# Shaping a nanobody against a MarR family protein

Our target was a MarR family protein from Bacteriovorax sp. BSW11_IV. The site was mostly helical, with a hydrophobic patch, a mixed aromatic and polar edge, and a stretch rich in charged side chains.

Target sequence: MIMNKSGFYLNRTTITLRTVLQNFFNKRDIDLTPEQWAIMGLVWNFQDELKSKTLSEHFFRDKSTVSRNLKKLEDKELIQFNPSLEDSREKIIKATTKSKSIQKKVYKTINDVLEIAEEGISDKDLEITLKTLAKMDDNLSSYLKRGSNV

Starting nanobody: QVQLVESGGGLVQAGDSLRLSCAASGRTLYTYSTGWFRQALGKEREFVAVIFRGASLTYYTDSVKGRFTISRDNAKNTVYLQMNSLKPEDTAVYYCARRSPNKFGNVPDDESYDYWGQGTQVTVSS

All the structures and binding effects here came from a predictive model, and none was measured at the bench. Residues are numbered sequentially along each chain, without an antibody numbering scheme. A script chose the mutations, and each design was compared with the best so far, the incumbent. Mutated residues always belong to the nanobody.

## CDR3 and its neighboring loops

We began with Pro101 to Arg and Lys103 to Ser, both in CDR3. The proline rested on target Leu130, while the lysine only grazed target Asn111. The design was inferior by the score. The model could not place it reliably, leaving no contacts to tell the two mutations apart.

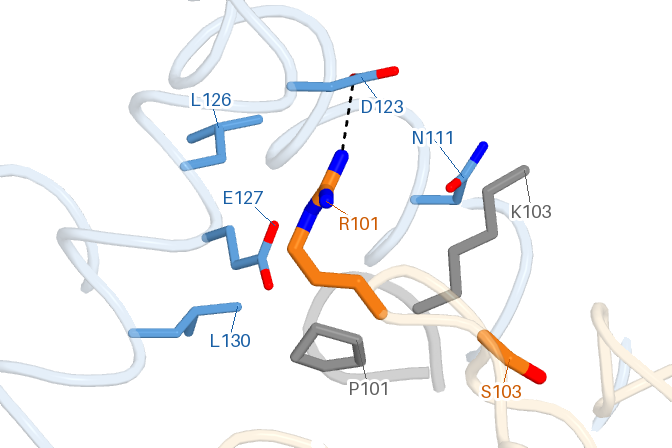
Pro101 to Arg and Lys103 to Ser near target Asn111, Asp123, Glu127 and Leu130, with old side chains gray, new ones orange and target residues blue. Only one of the repeated predictions is pictured each time, with dashes for its possible hydrogen bonds; the text counts only contacts that most of the models share.

Next came Tyr59 to Val, Pro101 to Asp and Phe104 to Leu. Tyr59, in CDR2, lay against target Phe46 and hydrogen-bonded to Gln47. Phe104 nestled among target Trp37, Tyr107, Ile110 and Leu114, its backbone bonded to Asn111. The combination was predicted to diminish binding, and its pose was uncertain. Losing two rings and bringing a carboxylate toward acidic target residues were both plausible costs.

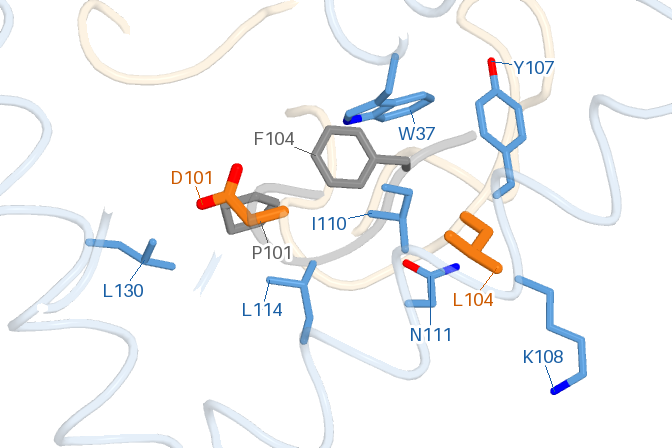
Phe104 to Leu and Pro101 to Asp, laid onto the earlier pose, with target Trp37, Tyr107, Leu114 and Leu130.

Asn106 to Asp and Pro108 to Arg altered the later part of CDR3. Asn106 hydrogen-bonded to target Gln103 and Tyr107, and Pro108 brushed Gln47. The design was level by the score and was not kept. In a shifted pose, Asp106 lost those bonds, while Arg108 formed a salt bridge with target Glu49 and nanobody Lys65 lost its own. Gains and losses may have cancelled.

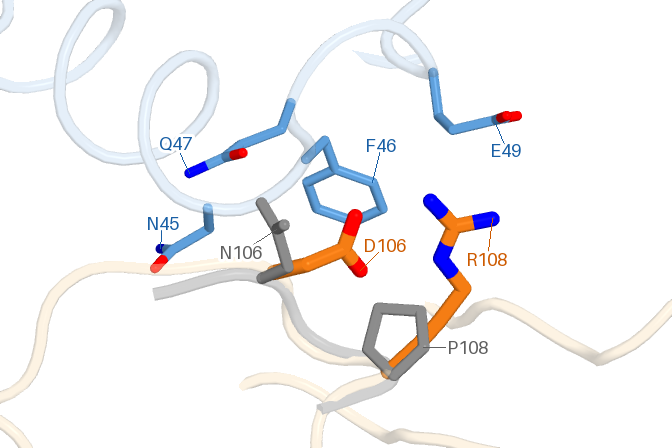
Asn106 to Asp and Pro108 to Arg by target Asn45, Phe46, Gln47 and Glu49, with the old binder laid onto the new pose.

Tyr59 to Trp enlarged the ring beside target Phe46, and Asn106 to Ile removed the amide that bonded to target Gln103. This pair was inferior by the score, with no dependable pose. Isoleucine's side chain cannot hydrogen-bond, although the bulkier ring could also have mattered.

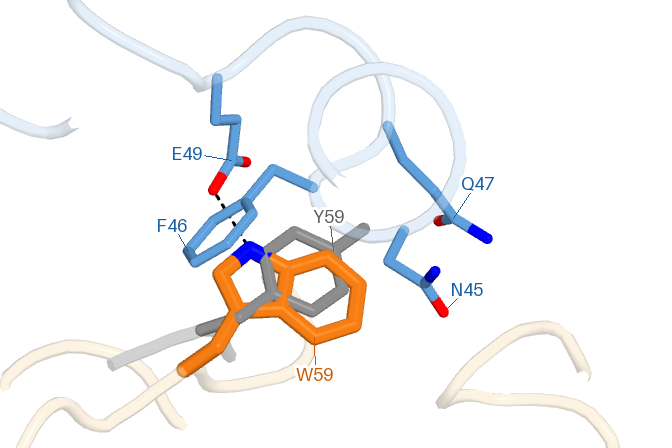
Tyr59 to Trp beside target Asn45, Phe46, Gln47 and Glu49.

Another design combined Tyr32 to Phe, Arg99 to Tyr and Lys103 to Leu. Tyr32, in CDR1, hydrogen-bonded to target Glu127; the other two lightly touched target Asn45 and Asn111, respectively. The model predicted diminished binding and found no settled placement. Deleting the hydroxyl and two positive charges may have weakened attraction to the acidic part of the site.

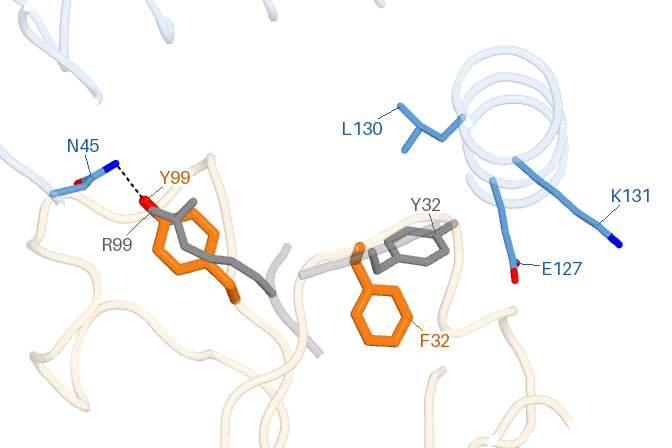
Tyr32 to Phe and Arg99 to Tyr with target Asn45, Glu127, Leu130 and Lys131.

## The aromatic and polar edge

Phe52 to Arg replaced a CDR2 ring that leaned on target Phe46, while Asn106 to Tyr replaced the amide facing target Gln103 and Tyr107. By the score, the result was inferior. Without a trustworthy pose, I could only suspect lost aromatic contact or crowding at position 106.

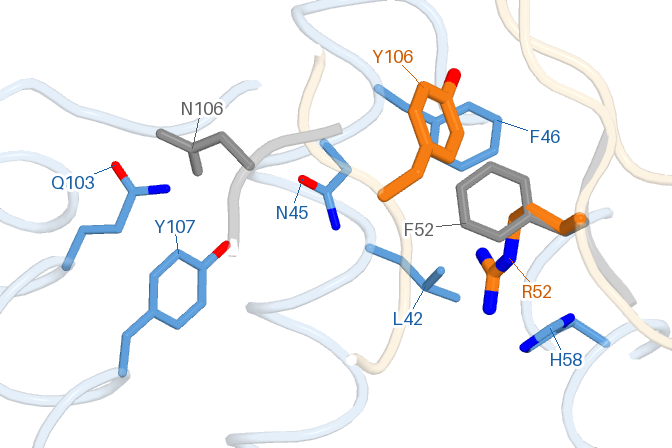
Asn106 to Tyr and Phe52 to Arg, laid onto the earlier pose, near target Phe46, Gln103 and Tyr107.

Then came Ala55 to Gly, Lys103 to His and Asn106 to Ile. Ala55 skimmed target His58 and Lys145, Lys103 skimmed Asn111, and Asn106 made its bonds to Gln103 and Tyr107. These mutations were predicted to diminish binding, and docking was again uncertain. Both designs with Ile106 had now fared poorly, though neither isolated it.

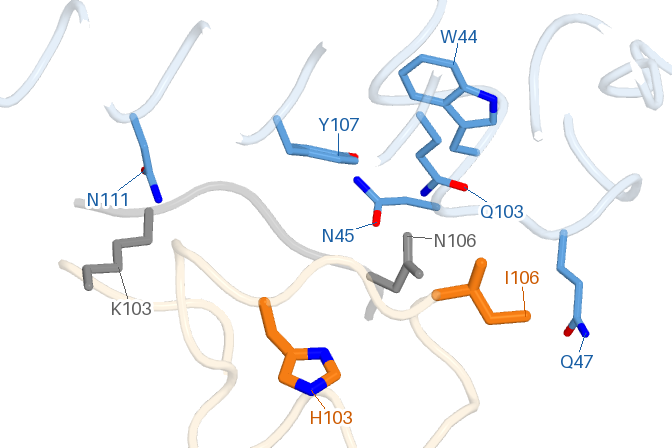
Asn106 to Ile and Lys103 to His near target Asn45, Gln103, Tyr107 and Asn111.

Leu57 to Ile, Phe104 to Arg and Val107 to Ile followed. Leu57 contacted target Phe46 and His58, Phe104 filled the hydrophobic patch, and Val107 met target Asn45 through both side chain and backbone. The design proved inferior by the score and lacked a credible pose. Burying a charge in that patch seemed the likeliest cost.

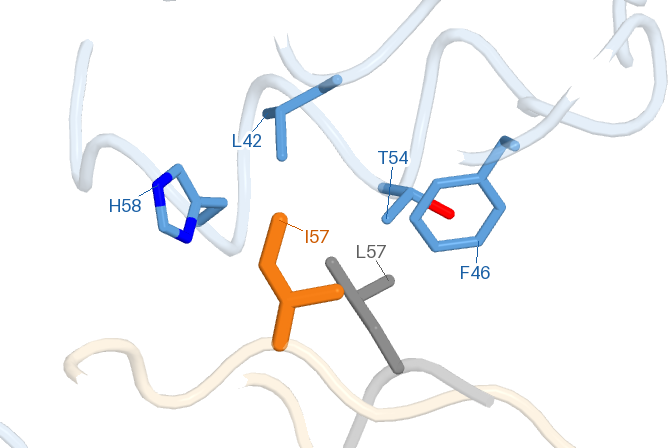
Leu57 to Ile among target Leu42, Phe46, Thr54 and His58.

## CDR1, CDR2 and the hydrophobic patch

Arg27 to Asp, Tyr30 to Glu and Phe104 to Ile arrived together. In CDR1, Arg27 sat near the like charge of target Lys131, and Tyr30 lay on Asp138; Phe104 occupied the patch. Predicted binding was essentially unchanged, so the incumbent stayed. Asp27 formed a salt bridge with Lys131 but approached target Glu127, and Glu30 faced Asp138, apparently trading one repulsion for others. Ile104 kept the ring's partners, so those contacts did not require an aromatic residue.

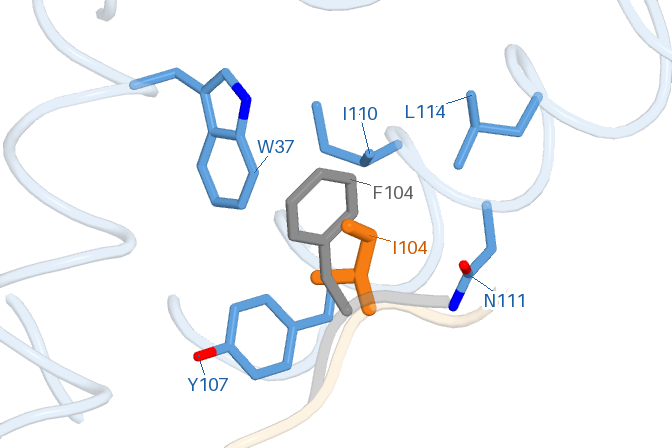
Phe104 to Ile among target Trp37, Tyr107, Ile110, Asn111 and Leu114.

Leu57 to Trp and Tyr59 to Phe changed two residues touching target Phe46, and Asn106 to Arg changed the partner of target Gln103. The trio was inferior by the score. No convincing complex emerged, so the added bulk at 57 and 106 was only a possible explanation.

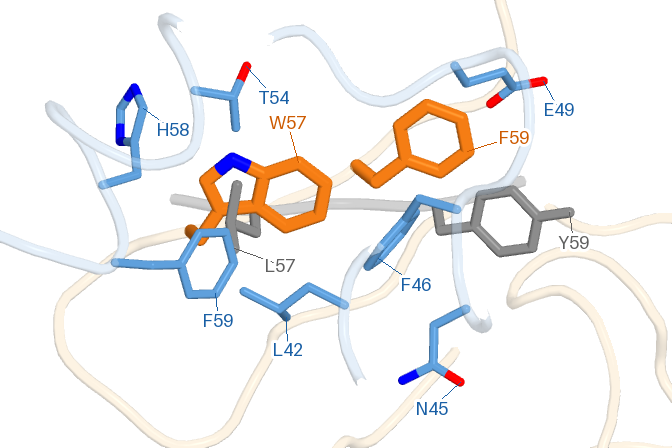
Leu57 to Trp and Tyr59 to Phe near target Phe46, Glu49, His58 and Phe59.

Tyr30 to Glu returned alongside Val107 to Ile, replacing residues that touched target Asp138 and Asn45, respectively. The design tied by the score and was set aside. Glu30 again faced a like charge, while Ile107 preserved the backbone bond and side-chain contact with Asn45. Both positions appeared to have some latitude.

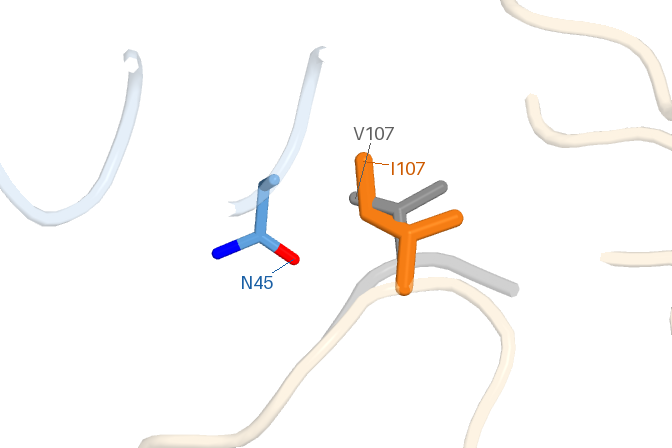
Val107 to Ile beside target Asn45.

Tyr30 to Asn, Tyr32 to Gly and Phe104 to Met removed the rings that met target Asp138, Glu127 and the patch. This was predicted to diminish binding, with no reliable placement. Since position 30 had tolerated losing its ring, suspicion fell more on the other two.

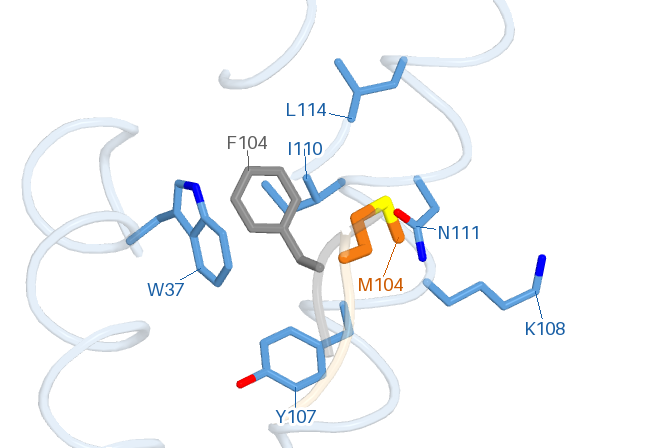
Phe104 to Met, laid onto the earlier pose, with target Trp37, Tyr107, Ile110 and Leu114.

## The acidic stretch and the CDR3 loop

Tyr59 to Leu was paired with Pro101 to Arg. The tyrosine had contacted target Phe46 and Gln47, and the proline Leu130. The design was superior by the score and became the incumbent, carrying both mutations forward. Leu59 gave up the hydrogen bond but touched Phe46, Gln47 and Glu49. Arg101 lay along target Leu126 and Leu130 and formed salt bridges with Glu118 and Asp123. Its greasy stem and charged tip plausibly suited that surface, although its earlier showing with Ser103 warned that context mattered.

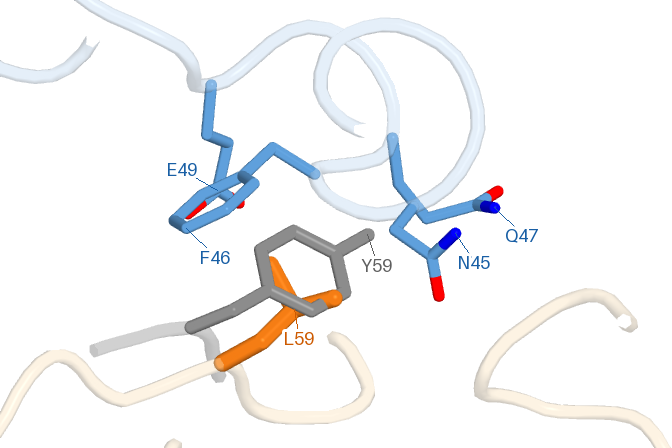
Tyr59 to Leu beside target Asn45, Phe46, Gln47 and Glu49.

On this background came Lys103 to Ser and Asn106 to Asp. The lysine still just reached target Asn111, and the asparagine bonded to Gln103. The pair was predicted to diminish binding sharply, and the pose became unreliable. Both mutations made CDR3 more negative, perhaps a poor match for the nearby acids.

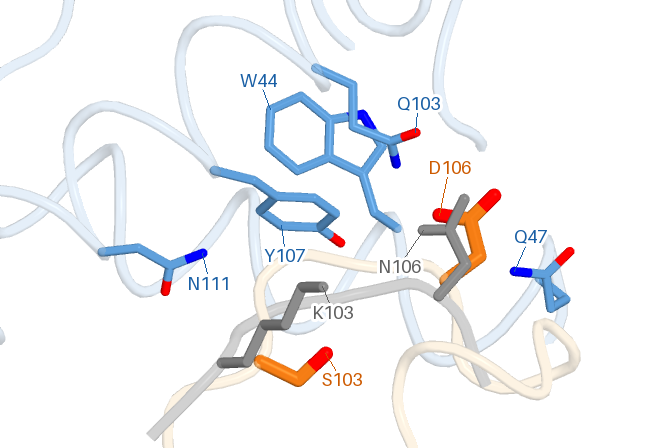
Asn106 to Asp and Lys103 to Ser, laid onto the earlier pose, near target Trp44, Gln103, Tyr107 and Asn111.

Next were Thr31 to Phe, Phe104 to Tyr and Pro108 to Arg. Thr31 touched target Lys131 and Ala134, Phe104 sat in the patch, and Pro108 rested on Gln47. Together they were predicted to boost binding greatly, and all three entered the new incumbent. Phe31 and Tyr104 kept their predecessors' partners, while Arg108 added a hydrogen bond to Gln47. Nanobody Asn106 also gained a bond to the backbone of target Trp44. Larger surfaces and extra polar anchoring probably helped, but no single mutation could be credited.

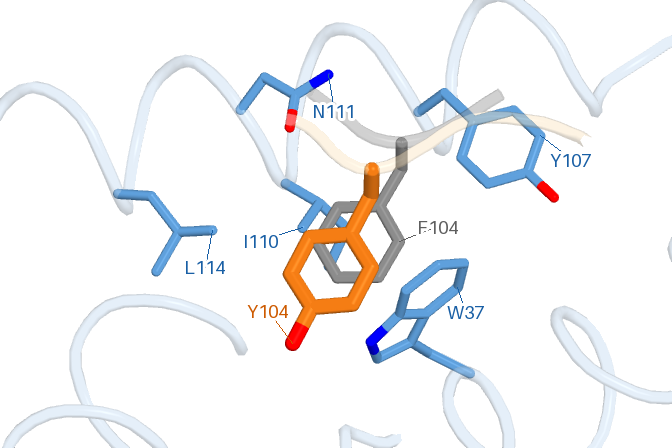
Phe104 to Tyr among target Trp37, Tyr107, Ile110, Asn111 and Leu114.

Ser33 to Thr changed a residue with no lasting target contact, and Asn102 to Ile changed one that hydrogen-bonded to target Glu118. This design was inferior by the score. Thr33 remained uninvolved, Ile102 made only glancing contacts, and neighboring Arg101 lost the salt bridge it had by then made with target Glu127. A nonpolar side chain probably suited this acidic spot poorly.

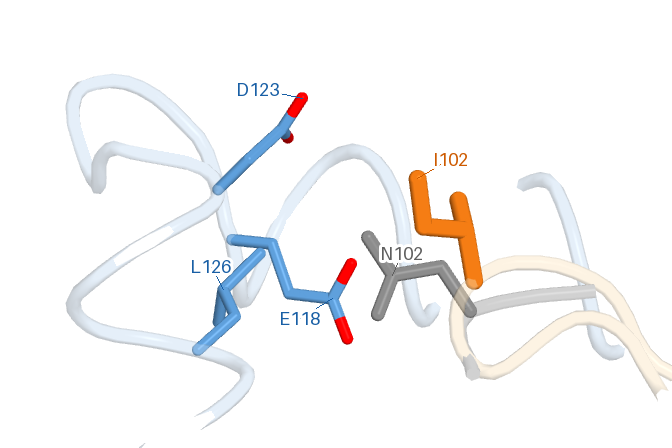
Asn102 to Ile near target Glu118, Asp123 and Leu126.

Lys103 to Ser was then joined by Ser112 to Thr. The lysine had only a faint contact with target Asn111, and the serine no persistent one. The result was far inferior by the score. Neither new residue engaged the target, while nanobody Tyr32 lost contact with Glu127 and Leu130, and Arg53 its salt bridge with Asp138. The local contacts did not explain so large a drop; Lys103 may have contributed through charge or loop shape.

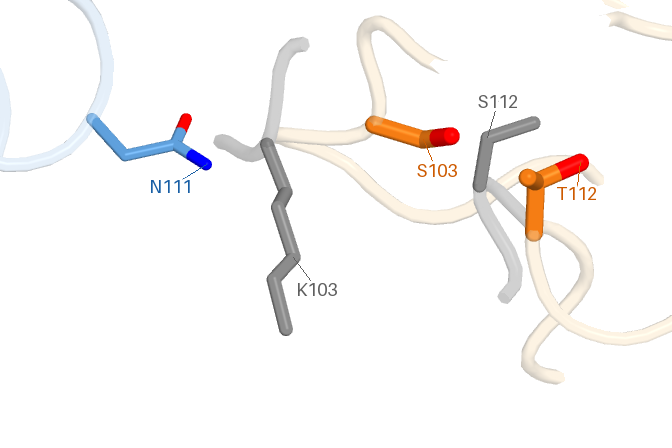
Lys103 to Ser and Ser112 to Thr, with target Asn111.

Leu59 to Tyr, Asn102 to Ile and Asn106 to Asp also came together. Leu59 touched target Phe46, Asn102 bonded to Glu118, and Asn106 bonded to Gln103 and the Trp44 backbone. The combination was predicted to diminish binding substantially. Tyr59 reached Phe46, Gln47 and Glu49, but both asparagines' side-chain bonds vanished, which was the likelier cause.

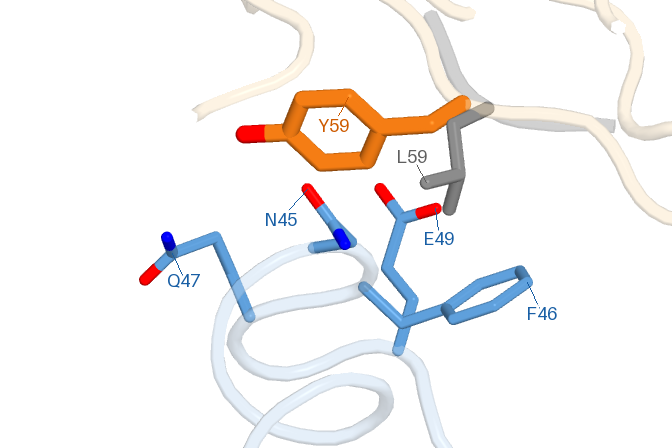
Leu59 to Tyr beside target Asn45, Phe46, Gln47 and Glu49.

## The whole interface

The best design carried Thr31 to Phe, Tyr59 to Leu, Pro101 to Arg, Phe104 to Tyr and Pro108 to Arg. It was far superior to the start by the score, with a moderately confident predicted interface.

Final nanobody: QVQLVESGGGLVQAGDSLRLSCAASGRTLYFYSTGWFRQALGKEREFVAVIFRGASLTLYTDSVKGRFTISRDNAKNTVYLQMNSLKPEDTAVYYCARRSRNKYGNVRDDESYDYWGQGTQVTVSS

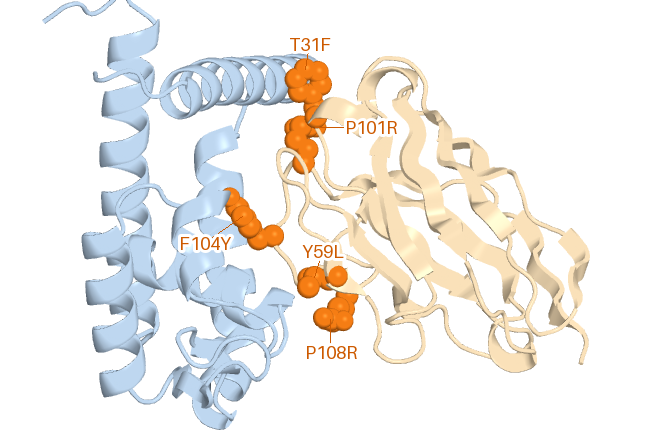
The final complex, with the target pale blue, the nanobody pale orange and side chains that differ from the start shown as orange spheres.

Mutations always came in groups, so the lessons for single positions remained inferences. The predictions favored a large uncharged residue at nanobody position 104, tyrosine in the best design, against target Trp37, Tyr107, Ile110 and Leu114. They favored Arg101 reaching across target Leu126 and Leu130 toward the acids, with Asn102 bonding to Glu118. At the polar edge, they favored Asn106 for target Trp44 and Gln103, and Arg108 for Gln47. Hydrophobic Phe52, Leu57 and Leu59 covered the surface around target Phe46 and His58, while Phe31 and Tyr32 met the helix running from Glu127 to Ala134.

The predictions argued against a charge at 104, against stripping the side chain from Tyr32, and against giving up the amides at 102 and 106. They also favored keeping Lys103: it hardly contacted the target, yet every design that replaced it was inferior by the score.